# Nanobody mutants against a Burkholderiales DUF2288 protein

The target is a DUF2288 domain-containing protein from Burkholderiales.

Target sequence: MSKLQLTATDILRSRLNQETARLPFAELFRHFAAGSVVLVADGLDLVEVAVQFSQDNKTQVAQWMESGKIARASDQDAQKWVDQAQELWAVVVSPWVLVQENKASA

Starting nanobody, numbered sequentially along the chain: QVQLQESGGGLVQAGGSLRLSCAASGNPGSIRYTGWYRQAPGKEREFVAAISSRSIKLYADSVKGRFTISRDNAKNTVYLQMNSLKPEDTAVYYCASDVYDYWGQGTQVTVSS

Here is the predicted structure of the unmutated complex.
């Protein structure tokens, strides 16, 4: 296992973790309207999903999409979040905003 | 390129109603977000309400239950129905979209006591 590869991924993971924040859905509404919000299931590590998006890991992303572990936020999701004044964990991997209702414990 | 035009403002007594219109022209089919904002003299512009292209709606707390946002796709127009108006609703109202970087001209709403 390459020391350079681990260092680059470790730096990316740390940056994305620091950029992850809990925000009201109201602040994400424009991103939802643009189709840019991706909901990450409770069982996944939001930051690790963000790492794979940033590294353009199309295979892993496709597997998560196929299994339903990630999906673009639906109208039902958005309506629930509006109705509940829901806060979400969020991290940006342009053009996507990855969100999770309940951040998984380390 | 999309252009937005606000209309429907005016003078109304407290407790009254007005309906604002935000008419889109140009290539409006690309709009995914339309929002209403307002600015009273000496204050910062504040969010009022928004609607997505799939009709998910969001309201500021100060207007929930009194204002209703809606869309007429055939007319490319978004409406803001304002009921139970209060003097503190007095402002210039602007609409904005995700595809147009300019504010509209705005429409004045004045609510007298």
């Amino acid at each position: 296992m390459s020391k350079l590869q681990l260092t680059a991924t470790d730096i990316l993971r740390s940056r994305l973790n620091q950029e992850t924040a809990r925000l009201p859905f109201a602040e994400l509404f424009r991103h939802f309207a643009a189709g840019s919000v991706v909901l990450v299931a409770d069982g996944l590590d939001l930051v690790e999903v963000a790492v794979q998006f940033s590294q353009d890991n199309k295979t892993q992303v496709a597997q998560w999409m196929e299994s339903g572990k990630i999906a673009r936020a639906s109208d039902q999701d958005a309506q629930k979040w509006v109705d509940q004044a829901q806060e979400l964990w969020a991290v940006v991997v342009s053009p996507w905003v990855l969100v999770q209702e309940n951040k998984a414990s380390a | 390129q999309v252009q937005l035009q606000e209309s429907g403002g005016g003078l109304v007594q407290a407790g009254g109603s007005l309906r604002l219109s935000c008419a889109a022209s140009g290539n409006p089919g690309s709009i995914r977000y339309t929002g209403w904002y307002r600015q009273a003299p000496g204050k910062e512009r504040e969010f009022v309400a928004a609607i997505s292209s799939r009709s998910i709606k969001l309201y500021a707390d100060s207007v929930k239950g009194r204002f209703t946002i809606s869309r007429d796709n055939a007319k490319n127009t978004v409406y803001l129905q304002m009921n139970s108006l209060k003097p503190e609703d007095t402002a210039v109202y602007y609409c904005a979209s995700d595809v147009y970087d300019y504010w509209g001209q705005g429409t004045q709403v004045t609510v007298s006591s």

All structures and binding effects here are computed predictions, with no experimental measurement behind them.

## 1. I56->V

I56->V, in the nanobody's CDR2, is predicted to diminish binding. Isoleucine lies against target F29, D75 and A78, and valine reaches the same residues. Being a carbon smaller, it probably fills the space less snugly. The starting design remains the parent.

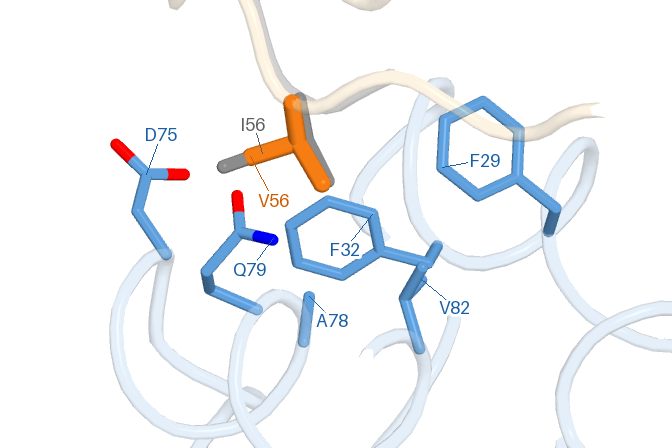
I56->V beside target F29, D75 and A78, with the old side chain gray, the new one orange and target residues blue. Dashes in these pictures mark polar contacts in a single prediction; the text follows the consensus of the predictions, so the two can differ.

## 2. S97->P

In CDR3, S97->P is predicted to be harmless. Serine only grazes target R30, and proline makes no lasting contact, so there seems little to lose. With no gain either, S97 stays.

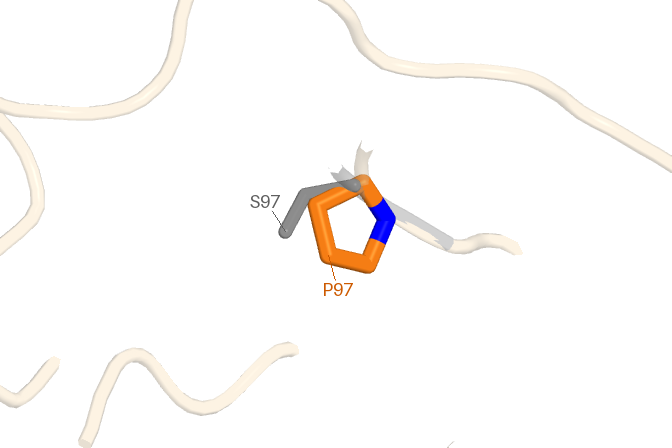
S97->P, with no target residue near enough to draw.

## 3. S52->T/S55->G/L58->G

With S52->T/S55->G/L58->G in CDR2, the modelled interface deteriorates sharply, and the mutant has no reliable docked position. In the parent, S52 touches target F29, S55 has no regular partner, and L58 covers target A26, F29 and V82. Stripping the leucine from that hydrophobic patch is a plausible cause, but the replacements cannot be separated here.

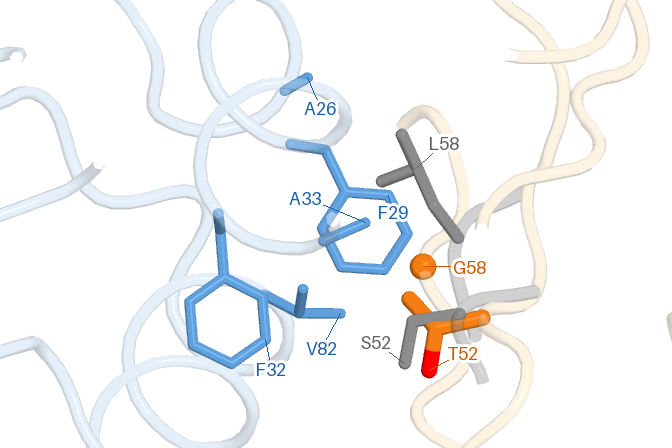
L58->G and S52->T with target A26, F29, F32, A33 and V82.

## 4. R32->I/A50->S/S52->H

R32->I/A50->S/S52->H is predicted to be very harmful, leaving the binding mode uncertain. The parent's R32, in CDR1, rests on target A34 and hydrogen-bonds to its backbone, which an isoleucine side chain cannot do. A50 and S52 both meet target F29, where added polarity or bulk may fit badly. Any of these could contribute.

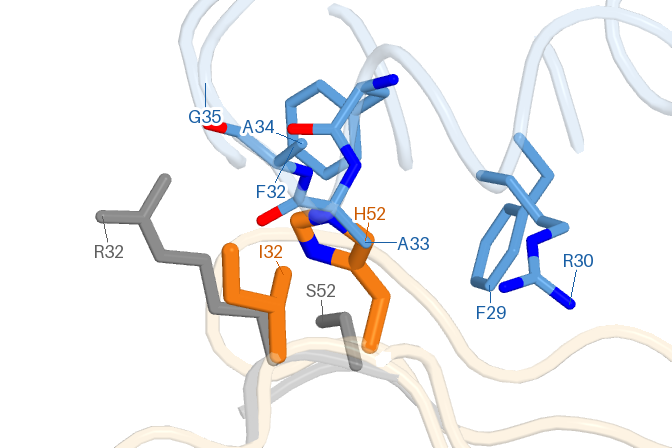
R32->I and S52->H, overlaid on the parent's pose, near target F29, A33 and A34.

## 5. R32->K

R32->K is predicted to boost binding. Lysine keeps the positive charge but gives up the hydrogen bond to target A34, merely brushing A33 and A34. The contacts do not explain the gain, though they suggest that this bond is dispensable. The mutant becomes the parent.

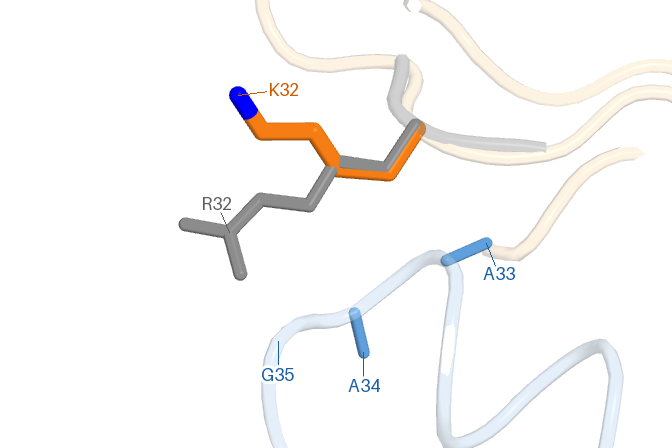
R32->K next to target A33, A34 and G35.

## 6. S52->T

The modelled interface improves with S52->T alone. Serine meets only target F29, whereas threonine also reaches F32 and A33. Its extra methyl group probably fills a small hydrophobic space on this helical surface while the hydroxyl is retained. T52 joins K32 in the parent.

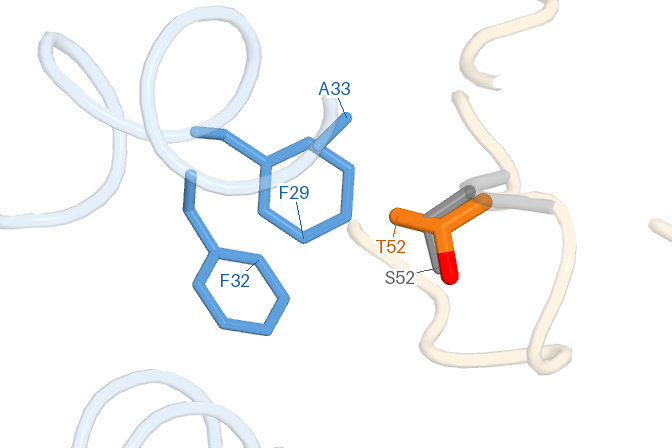
S52->T against target F29, F32 and A33.

## 7. Y33->D/T52->M/I56->Y

Y33->D/T52->M/I56->Y is predicted to diminish binding severely, and no convincing complex emerges. In the parent, Y33 of CDR1 lies across target F29, R30 and A33, T52 sits beside it, and I56 now contacts F29 and D75. The mutant trades a ring for a short acid and enlarges the other two side chains. Every replacement disturbs the surroundings of target F29, so none can be singled out.

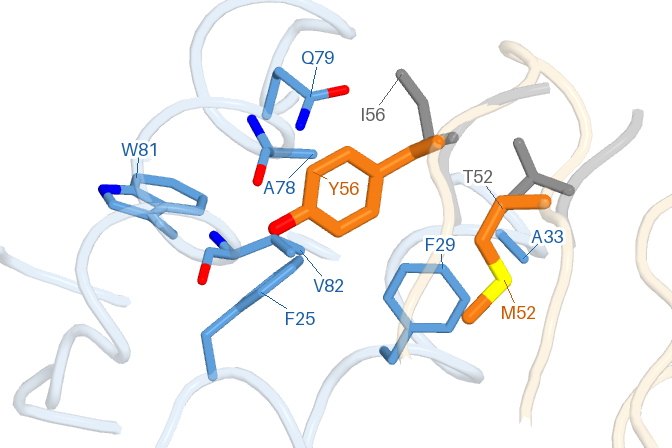
I56->Y and T52->M, superimposed on the parent's pose, near target F29, A33, A78 and V82.

## 8. I56->W

On its own, I56->W is predicted to be highly harmful. Isoleucine's fit against target F29 and D75 gives way to a complex that cannot be modelled with confidence. The rigid indole is probably too large for the site.

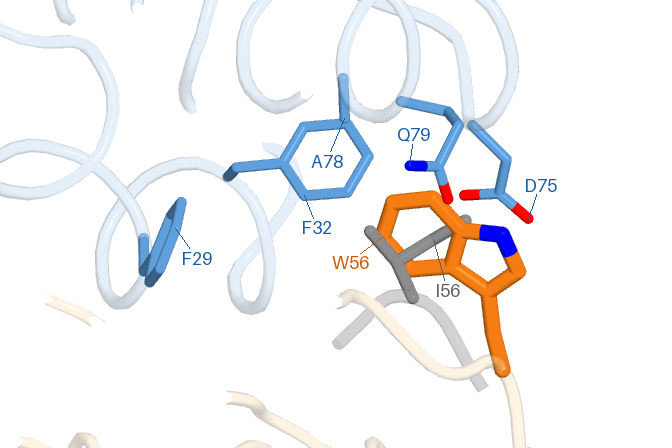
I56->W with target F29, F32, D75, A78 and Q79.

## 9. Y33->R

Y33->R makes the modelled interface deteriorate drastically, with no dependable placement of the nanobody. Tyrosine offers a broad, flat face to target F29, R30 and A33. Arginine removes that ring and would bring a positive charge near target R30, and either effect could be costly.

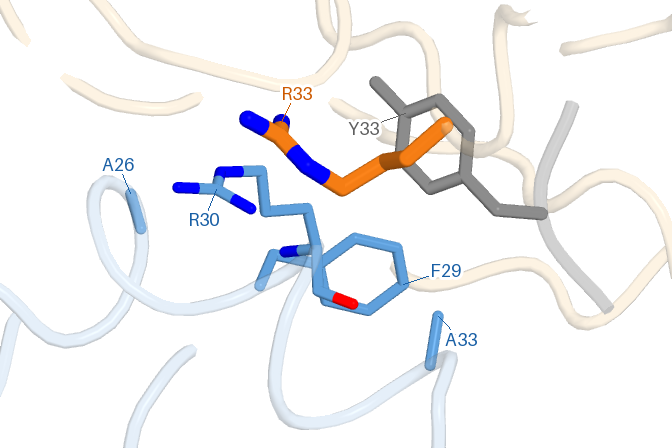
Y33->R near target A26, F29, R30 and A33.

## 10. I56->F

I56->F is also predicted to diminish binding greatly, and the docking is again unresolved. Phenylalanine is hydrophobic, like the isoleucine that touches target F29 and D75, so shape is the likelier problem. Together with tryptophan, it suggests that this site has no room for an aromatic ring.

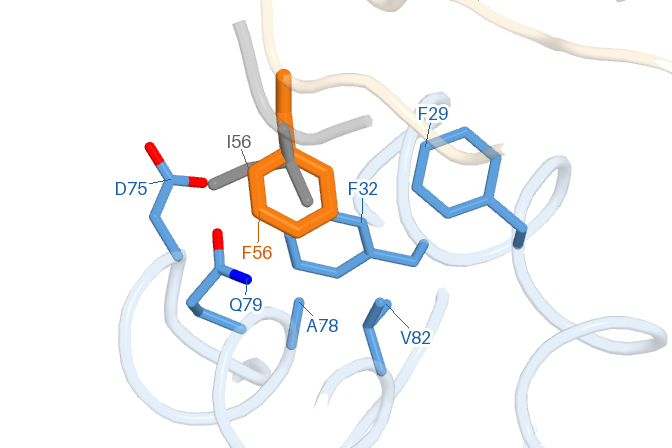
I56->F among target F29, D75, A78 and V82.

## 11. D98->T

The modelled interface is essentially unchanged by D98->T in CDR3. Both side chains only skim target R30. Although aspartate could in principle pair with that arginine, its charge appears to contribute little. The parent keeps D98.

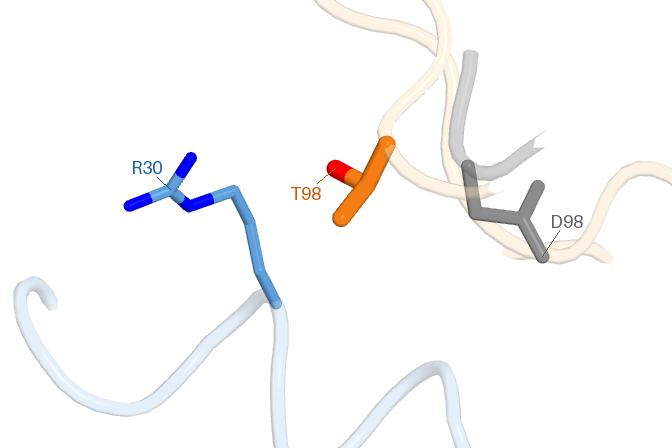
D98->T beside target R30.

## 12. S55->G

S55->G is predicted to be harmless and is not carried forward. Neither residue engages the target consistently. Since S52->T alone is predicted to be helpful, suspicion for mutant 3 now falls mainly on L58->G, although that replacement has not been tried alone and the parents differ.

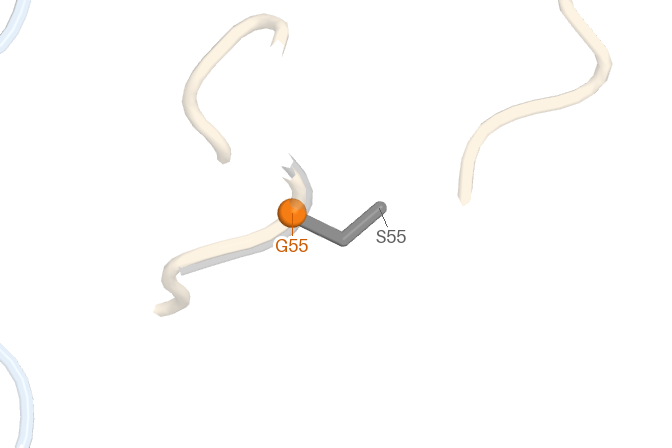
S55->G, with no target residue within drawing range.

## 13. Y33->H

Y33->H is predicted to be harmful, though less so than arginine. Histidine preserves tyrosine's contacts with target F29, R30 and A33. A ring thus seems enough to hold the arrangement, but this smaller, more polar one probably covers the surface less well. Y33 stays.

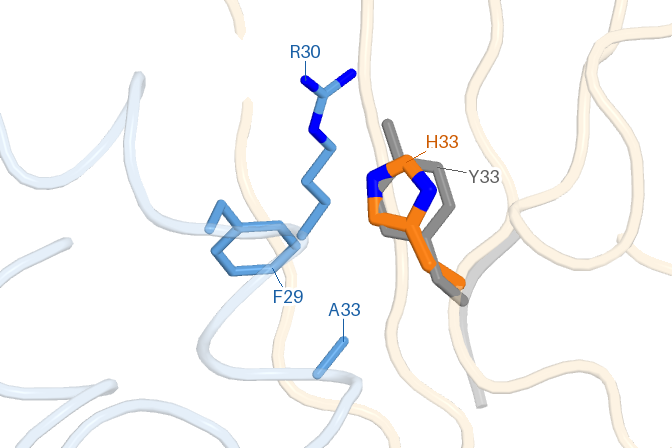
Y33->H against target F29, R30 and A33.

## 14. I56->L

With I56->L, the modelled interface deteriorates. Leucine keeps target F29, leaves D75 and reaches F32, A78, Q79 and V82, while the nanobody's T52 loses its contact with F32. A wider reach is therefore no guarantee of a better fit. Moving the branch point outward may unsettle the neighbouring packing, and the parent retains isoleucine.

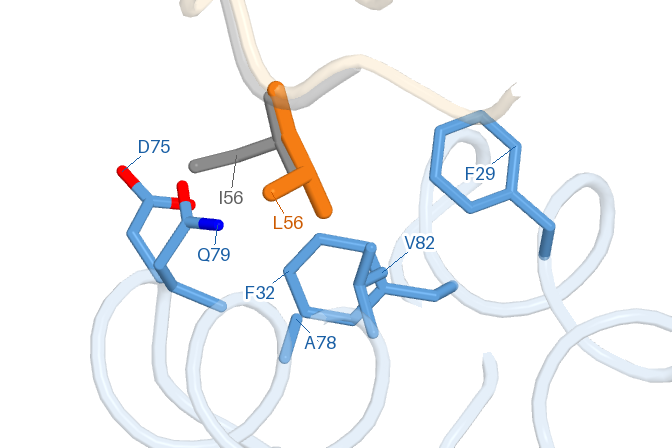
I56->L with target F29, F32, A78, Q79 and V82.

## 15. T52->N

T52->N is predicted to diminish binding substantially. Asparagine still touches target F29 but loses F32 and A33. Serine has the same limited reach, which supports a role for threonine's methyl group, and placing a polar amide against these nonpolar residues may add a further penalty.

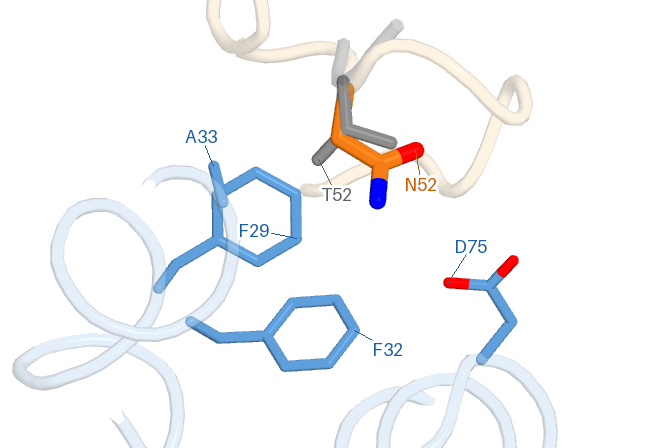
T52->N near target F29, F32, A33 and D75.

## 16. G29->F/R54->G/Y100->D

G29->F/R54->G/Y100->D is predicted to boost binding. Nanobody positions 29 in CDR1 and 100 in CDR3 have no persistent target contact before or after. In CDR2, R54 lies against target D75 and forms a salt bridge with it, whereas glycine scarcely reaches it. Meanwhile, the nanobody's I56 gains contact with target F32 and A78. Glycine might let the loop settle closer, but no mutant isolates that effect, and all three replacements are kept together.

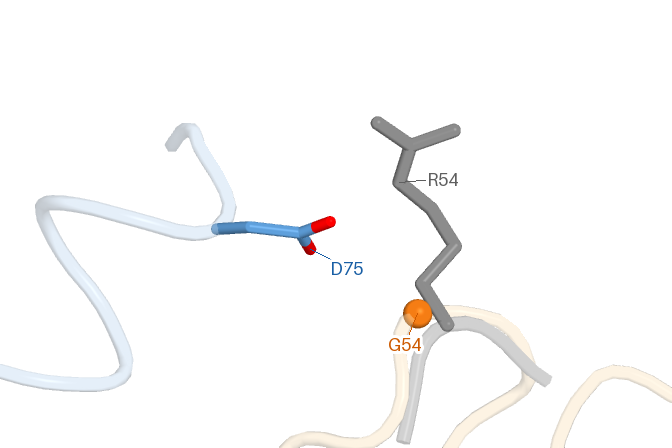
R54->G beside target D75.

## The final design

Mutant 16 is the best overall, carrying G29->F/R32->K/S52->T/R54->G/Y100->D. Its interface is modelled with confidence, and it is predicted to bind far better than the starting nanobody.

Final sequence: QVQLQESGGGLVQAGGSLRLSCAASGNPFSIKYTGWYRQAPGKEREFVAAITSGSIKLYADSVKGRFTISRDNAKNTVYLQMNSLKPEDTAVYYCASDVDDYWGQGTQVTVSS

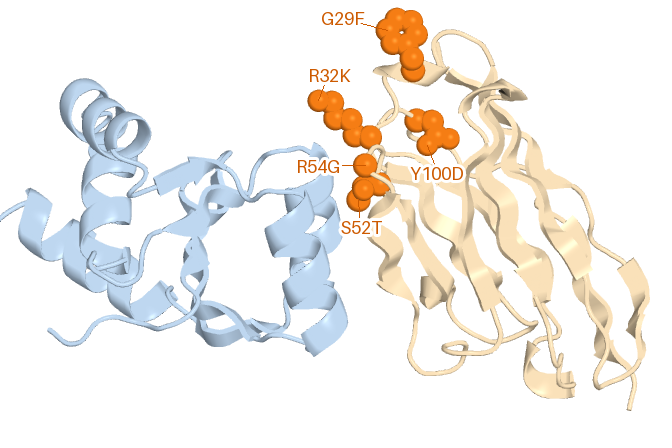
The final complex, with the target pale blue, the nanobody pale orange and side chains that differ from the start as orange spheres.

## What this target wants

The predictions favor close, mostly nonpolar packing around target F29, which the nanobody surrounds with Y33, A50, T52, I56 and L58.

Position 33 does best with tyrosine's broad ring across target F29, R30 and A33, ahead of histidine and well ahead of arginine. Position 52 prefers small, branched threonine, which reaches target F32 and A33 where serine and asparagine do not. Position 56 favors isoleucine, set against target F29, F32, D75 and A78. Valine and leucine fall short there, and aromatic rings fare far worse. A small A50 and a hydrophobic L58, the latter covering target A26 and F29, look worth keeping, though both are changed only in combinations.

Polar contacts at the edge appear more negotiable. Lysine is favored over arginine at nanobody position 32, and the best design does without the salt bridge to target D75. Its S97 makes a backbone hydrogen bond to target R30, but the replacements tried at 55, 97 and 98 make little difference in earlier parents. Above all, the predictions argue against crowding the patch around target F29, thinning its cover, or pressing charged or amide side chains into it.